Interface edits in a nanobody designed against a Bacillus SunI-like protein

The target was the sublancin immunity protein SunI-like PH domain-containing protein from Bacillus.

Target sequence: MADINVRKSKEYLMIEWQTAEINIPLEDIVDVDGGNNDILEKSDIVKIGKRNERSDYILIRTKKFDYALFTMDKDLLLNKINL

Starting nanobody, numbered sequentially along the chain: AVQLQASGGGFVQPGGSLRLSCAASGFGSVILVLGWFRQAPGKEREFVSAIRLLIDKPYYADSVKGRFTISRDNSKNTVYLQMNSLRAEDTATYYCARLNPDFIDYPRREEGYDVWGQGTQVTVSS

Predicted structure:
């Protein structure tokens, strides 16, 4: 099963998983946090990707929604966002 | 934890150039805004420049506009401050800092920066 994929254009962070596509304007992103502390208890976080005992997540906070991206390789996703 | 290391300072004659680097390291972090501040002896620390990294949007203090250029490494968490046409009043210790995400719309406000690197000395002298 393919893991979550992210790409970055000049204007968008593009998140792809299975048939889901989410395009987040880069200007709307206010934080990207890979050092997860018990924040998934909040009910209004959009969860993307397959959550299991081996996956971890990164949190993308935006002006509209917060997104939790579940992945087997957190450093890869963080590196792609940082490019 | 996020750590910042400023480097590239030195002695230069008036009219000369230097390039400062701010290298970021640390666990699981994407830095959204890096800023440069400077402090001369006996003076308060003042804003110099910042960059909002995801959109490549630079900010400059009026005193350095046209002379300094902030940029980033395309491949890494490294930000550069190219300082041209240096003057004696540019002599200071230069610090890089990370803006707290809650202050994303206020990149010039010193109190919004929550991680600070050790400084690098720039001395402009004839």

All structures and reported effects came from computational prediction rather than measurement.

1. The edits G28→A and L32→F, both in the binder's CDR1 loop, reduced predicted binding relative to the starting design. G28 had made a backbone hydrogen bond with target G34, and L32 had rested against target I29, V30 and D31. The variant could not be placed reliably. Added bulk at either position may have been responsible.

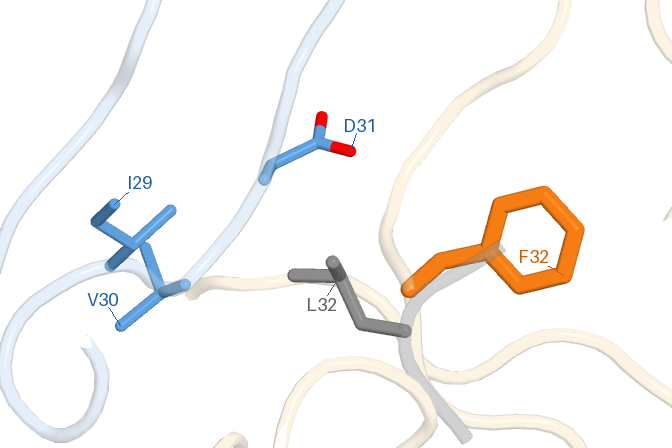
Binder edit L32→F beside target I29, V30 and D31, with the old side chain in gray, the new one in orange and target residues in blue. Throughout, dashed lines are the polar contacts of just the one model drawn; the text counts only contacts that most of the models share.

2. With L32→K, R52→Q and D102→W, the modelled interaction got weaker. The edits put a charge at a nonpolar contact, removed the CDR2 arginine that hydrogen-bonded to the backbone of target E27 and I29, and removed the CDR3 carboxylate paired with target R61. No dependable pose emerged to show which change mattered.

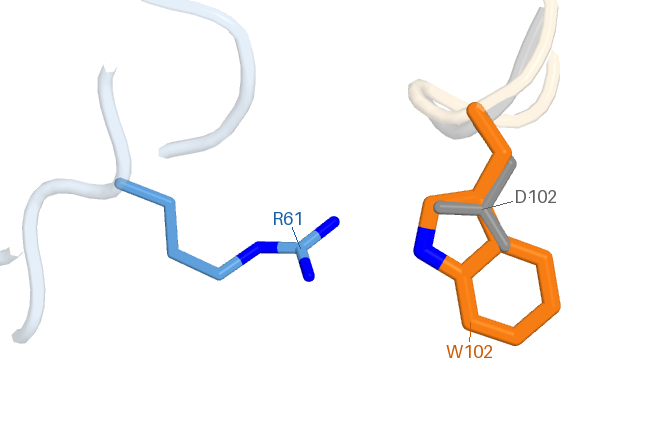
Binder edit D102→W near target R61, with the variant laid onto the earlier design's pose.

3. The CDR2 pair R52→H and L54→V was predicted to weaken binding greatly. Binder L54 had lain against target L26 and I29, beside the backbone held by R52. Both replacements were shorter and may have failed to reach this patch, although the variant's placement was uncertain.

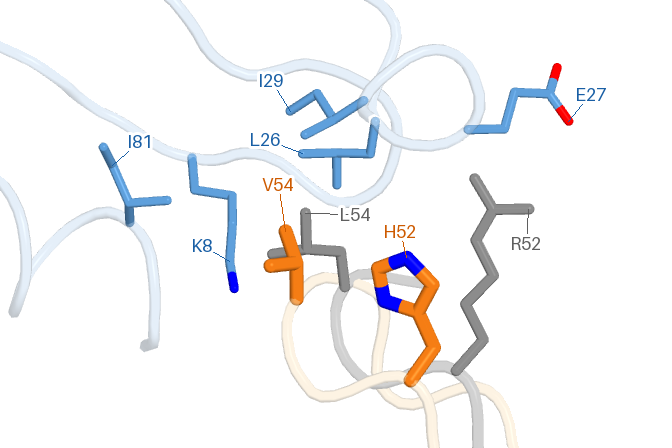
Binder edits L54→V and R52→H with target K8, L26, E27, I29 and I81.

4. Predicted binding was improved by S29→R and V30→I in CDR1, and both were carried forward. Whereas serine had lacked a steady partner, R29 formed salt bridges with target D31 and D33. I30 kept valine's contacts with target V32 and I81 and also reached L78 and N82. New backbone hydrogen bonds joined I30 to target V32 and binder G28 to target G35. Charge pairing and fuller packing probably both helped, but their contributions were not separated.

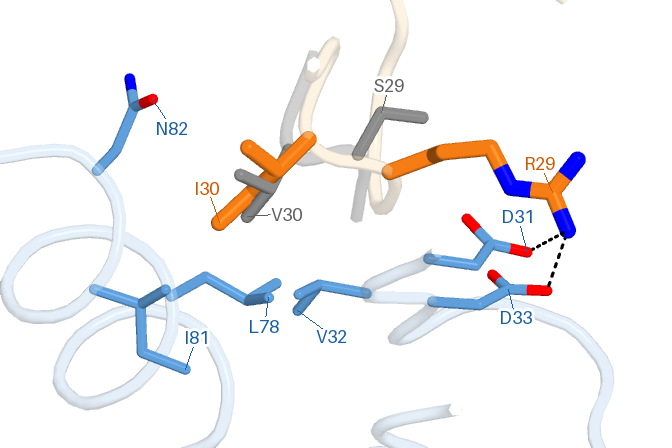
Binder edits V30→I and S29→R with target D31, V32, D33, L78, I81 and N82.

5. Combining R52→L with R108→Y made the modelled interaction much weaker than in the best design so far, and left the pose unresolved. Leucine's side chain could not replace the hydrogen bonds from R52 to the target backbone. R108, in CDR3, had made no lasting target contact, though an indirect effect remained possible.

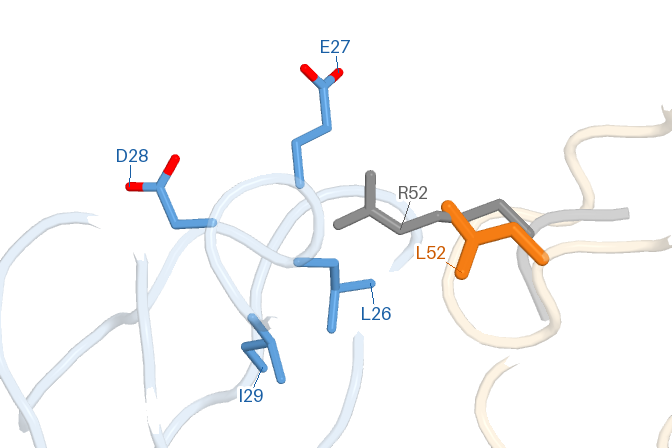
Binder edit R52→L beside target L26, E27, D28 and I29.

6. The variant carrying R52→Y and I104→T showed sharply reduced predicted binding. A bulky ring replaced the arginine beside target E27, and a smaller, polar residue replaced the CDR3 isoleucine lying on target V30. Either could have spoiled the fit, but the new contacts could not be established.

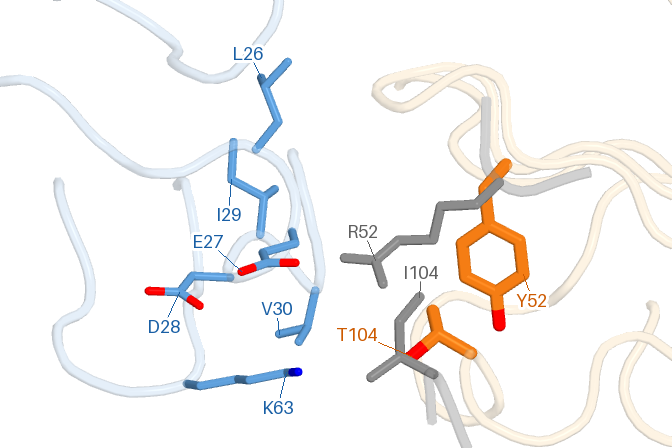
Binder edits R52→Y and I104→T near target E27, I29, V30 and K63.

7. L32→I and L34→T in CDR1 were predicted to strengthen binding and were retained. L32 had been seated against target V30, whereas I32 only grazed target I29 through V32. Binder position 34 had no steady contact before or after, so the contacts did not explain the gain.

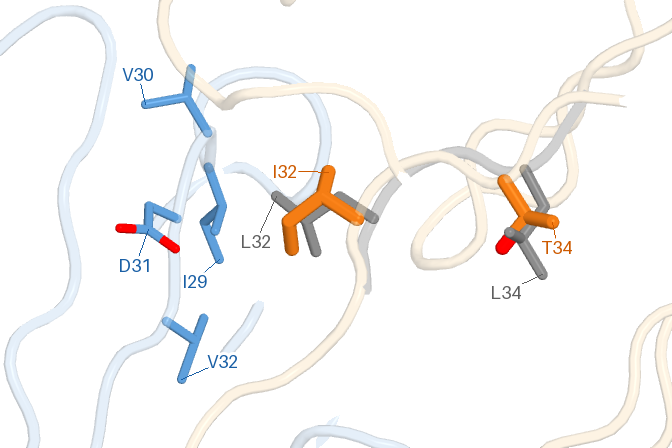
Binder edits L32→I and L34→T with target I29, V30, D31 and V32.

8. After R29→L and R52→N, the modelled interaction got much weaker. Neither new residue engaged the target consistently, so the salt bridges to target D31 and D33 and the hydrogen bonds to E27 and I29 disappeared. The binder shifted, gaining contacts from I30 to target D33 and from L54 to target K8, but losing its backbone bonds with target V32 and G34 and the contact from I30 to target I81.

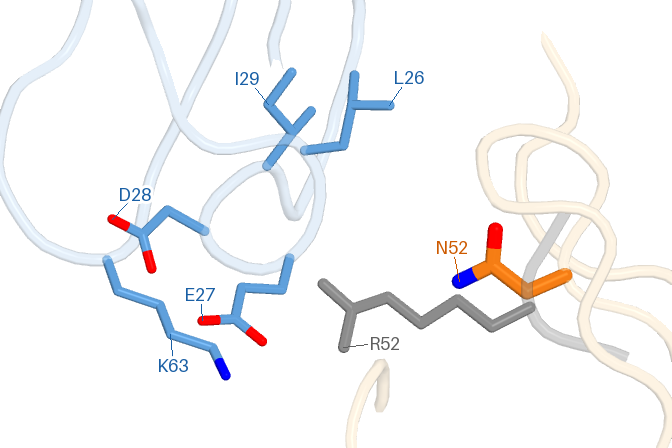
Binder edit R52→N near target L26, E27, D28, I29 and K63.

9. Together, R52→N, L53→I and R109→D improved predicted binding, and this variant became the best design so far. N52 gave up the arginine's hydrogen bonds but also its proximity to the like-charged target K63. I53 brushed target N82, and position 109 remained without a steady partner. In the binder framework, N74 gained hydrogen bonds and packing with target N82, while R72 lost a bond to that residue and an unfavorable approach to target K8. No single edit could be credited. However, R52 was dispensable in this setting, suggesting that the loss of R29 had weighed heavily in variant 8.

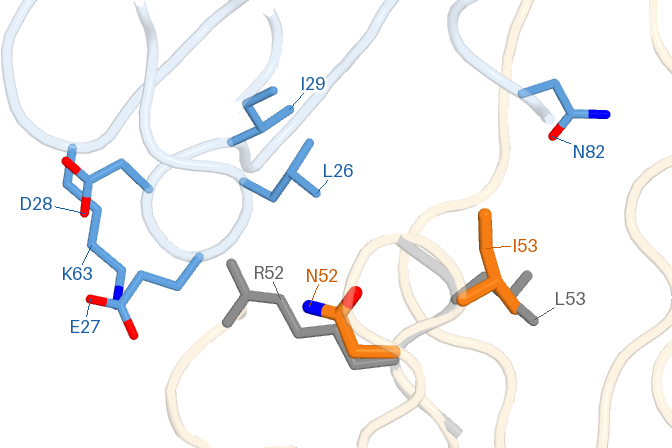
Binder edits R52→N and L53→I with target E27, I29, K63 and N82.

10. Predicted binding was greatly reduced by R29→K, I32→M and P101→F, and no reliable pose was found. Lysine kept the charge but lacked arginine's broad guanidinium group, which suits contact with two aspartates. Methionine altered a position that had only skimmed the target, and phenylalanine may have been too large where the CDR3 proline had met target V30 and D31.

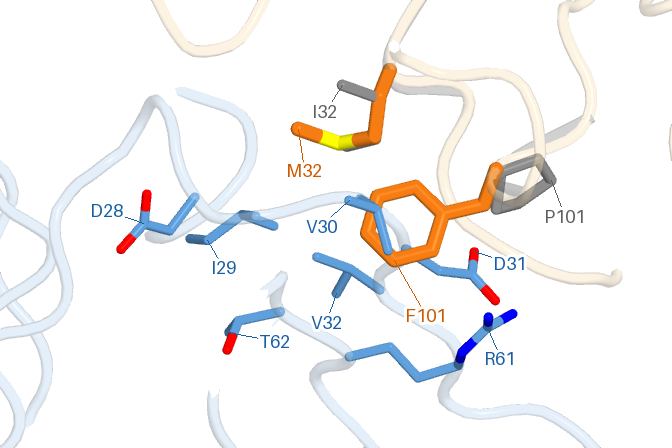
Binder edits P101→F and I32→M near target V30, D31, V32 and R61, with the variant laid onto the earlier design's pose.

11. R29→I with I55→Q was predicted to weaken binding. In CDR2, Q55 still lay against target L26 and E27, as isoleucine had. Binder I29, however, made no steady contact, so the missing salt bridges to target D31 and D33 were the likelier cause.

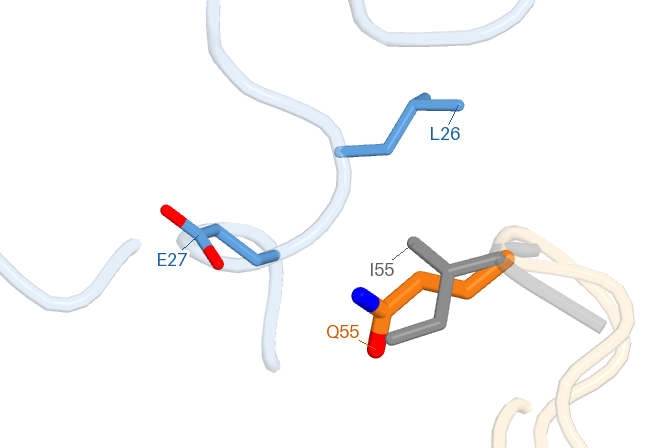
Binder edit I55→Q beside target L26 and E27.

12. The CDR3 edits F103→S, E110→L and G112→A left predicted binding essentially unchanged and were not kept. None of these positions contacted the target consistently in either design, which probably accounted for their tolerance.

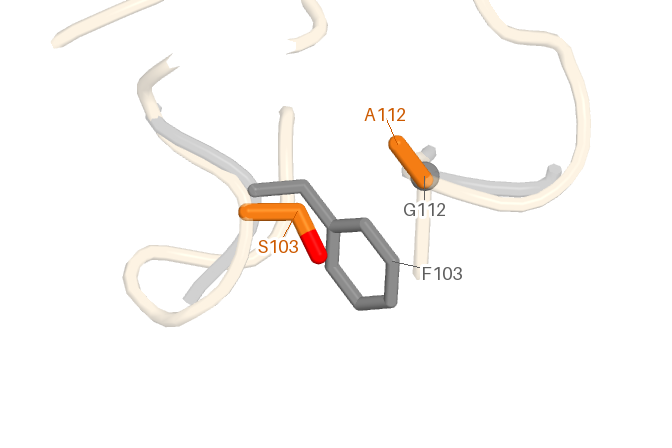
Binder edits F103→S and G112→A, with no target residue close enough to be drawn.

13. Restoring two starting residues through R29→S and I30→V made the modelled interaction weaker. Serine only grazed target V32 and D33 and formed no salt bridges. Valine kept the backbone bond and packing with target V32 but no longer reached L78, I81 or N82. Binder N74 also lost part of its hold on target N82, while R72 regained its bond there and again approached target K8. The result mirrored variant 4.

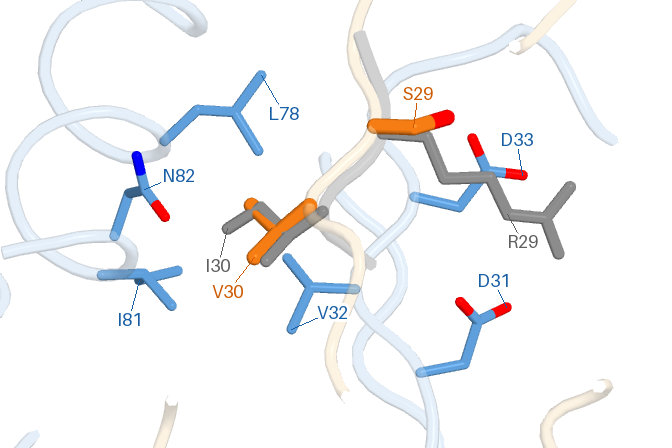
Binder edits I30→V and R29→S with target D31, V32, D33, L78, I81 and N82.

14. When R29→S was paired with D102→Y, predicted binding was reduced. S29 offered a hydrogen bond to target D33 in place of the arginine's salt bridges, and Y102 found no steady partner where aspartate had paired with target R61. Neutral polar groups appeared to be poor substitutes for one or both of these charges.

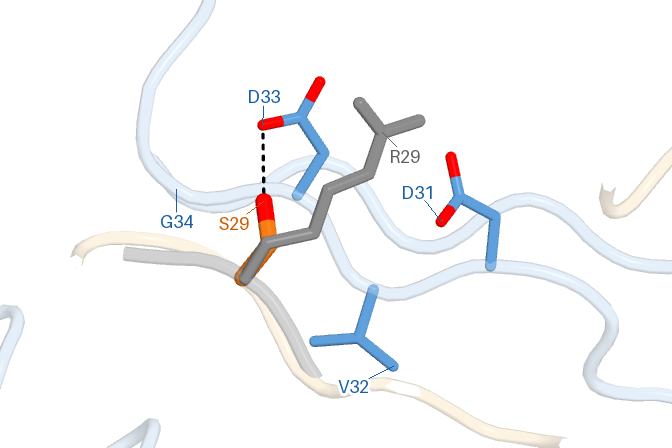
Binder edit R29→S beside target D31, V32, D33 and G34.

15. G28→P, L54→F and I104→R were predicted to weaken binding severely, although each added contacts. P28 kept the backbone bond with target G34 and pressed against G34 and L78. F54 extended from target I29 to L26 and V32. R104 stayed on target V30 but also met the positively charged K63. Charge repulsion, a constrained CDR1 backbone or crowding by the aromatic ring may have outweighed the extra packing.

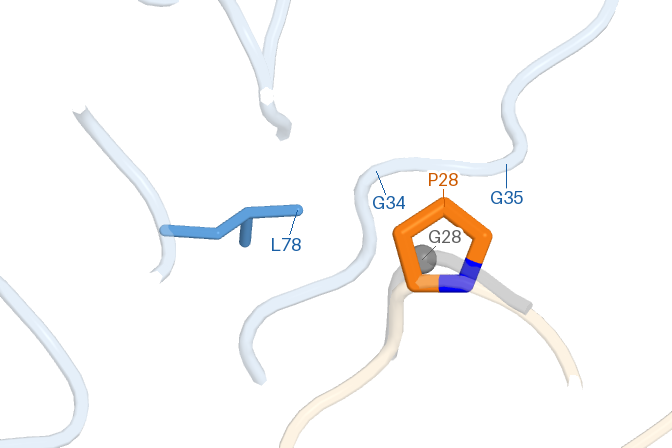
Binder edit G28→P near target G34, G35 and L78.

16. With R29→V and P101→A, the modelled interaction became far weaker. Valine lost the salt bridges to target D31 and D33, and alanine touched target V30 but no longer D31, so both edits withdrew contacts from the same aspartate. Binder N74 also released target N82, and a restored hydrogen bond from R72 to that residue apparently did not compensate.

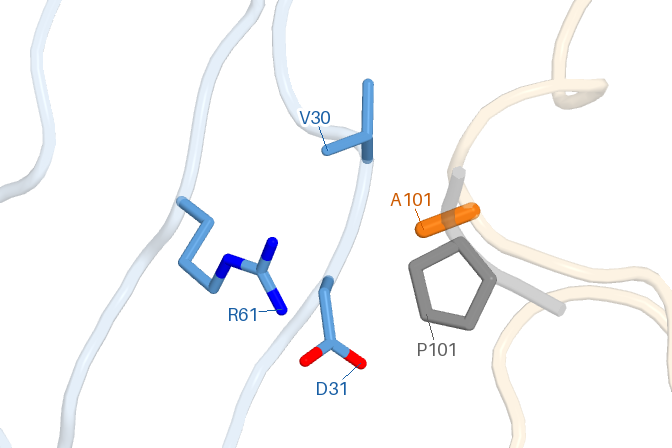
Binder edit P101→A with target V30, D31 and R61.

17. The combination of G28→Y and P101→E strongly reduced predicted binding. Y28 leaned on target L78 but lost glycine's backbone bond with target G34. E101 stayed against target V30 and D31, placing a carboxylate beside that aspartate, where repulsion was likely. The contacts between binder N74 and target N82 were lost as well.

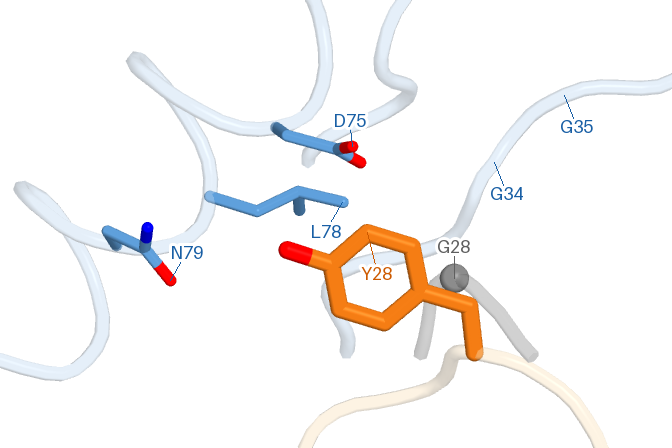
Binder edit G28→Y near target G34, G35, D75, L78 and N79.

The best design overall was variant 9, which carried S29→R, V30→I, L32→I, L34→T, R52→N, L53→I and R109→D. Its predicted binding was greatly improved over the start, and its interface was modelled with confidence.

Final sequence: AVQLQASGGGFVQPGGSLRLSCAASGFGRIIIVTGWFRQAPGKEREFVSAINILIDKPYYADSVKGRFTISRDNSKNTVYLQMNSLRAEDTATYYCARLNPDFIDYPRDEEGYDVWGQGTQVTVSS

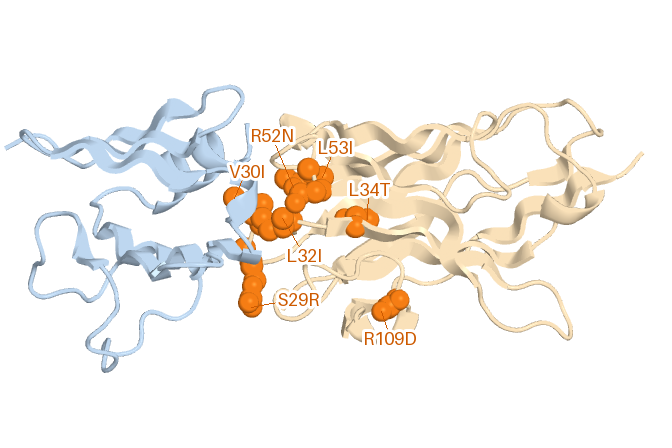
The whole final complex, with the target in pale blue, the binder in pale orange and side chains that differ from the start as orange spheres.

The predictions favored a binder whose CDR1 ran along target residues 30 to 34, making backbone hydrogen bonds with V32 and G34. The preferred binder residues there were glycine at 28, arginine at 29 to pair with target D31 and D33, and isoleucine at 30 to pack between target V32 and the helix bearing L78, I81 and N82. In CDR2, aliphatic L54 and I55 covered target L26, E27 and I29. In CDR3, nonpolar P101 and I104 covered target V30, and acidic D102 and D105 paired with target R61 and K63, respectively. The framework asparagines N74 and N77 hydrogen-bonded to target N82.

Every variant that replaced binder R29, G28 or P101 had reduced predicted binding, although each also carried other edits. With the same caveat, the predictions argued against placing an acid beside target D31, a base beside target K63, or aromatic bulk at binder positions 28, 32, 54, 101 and 102.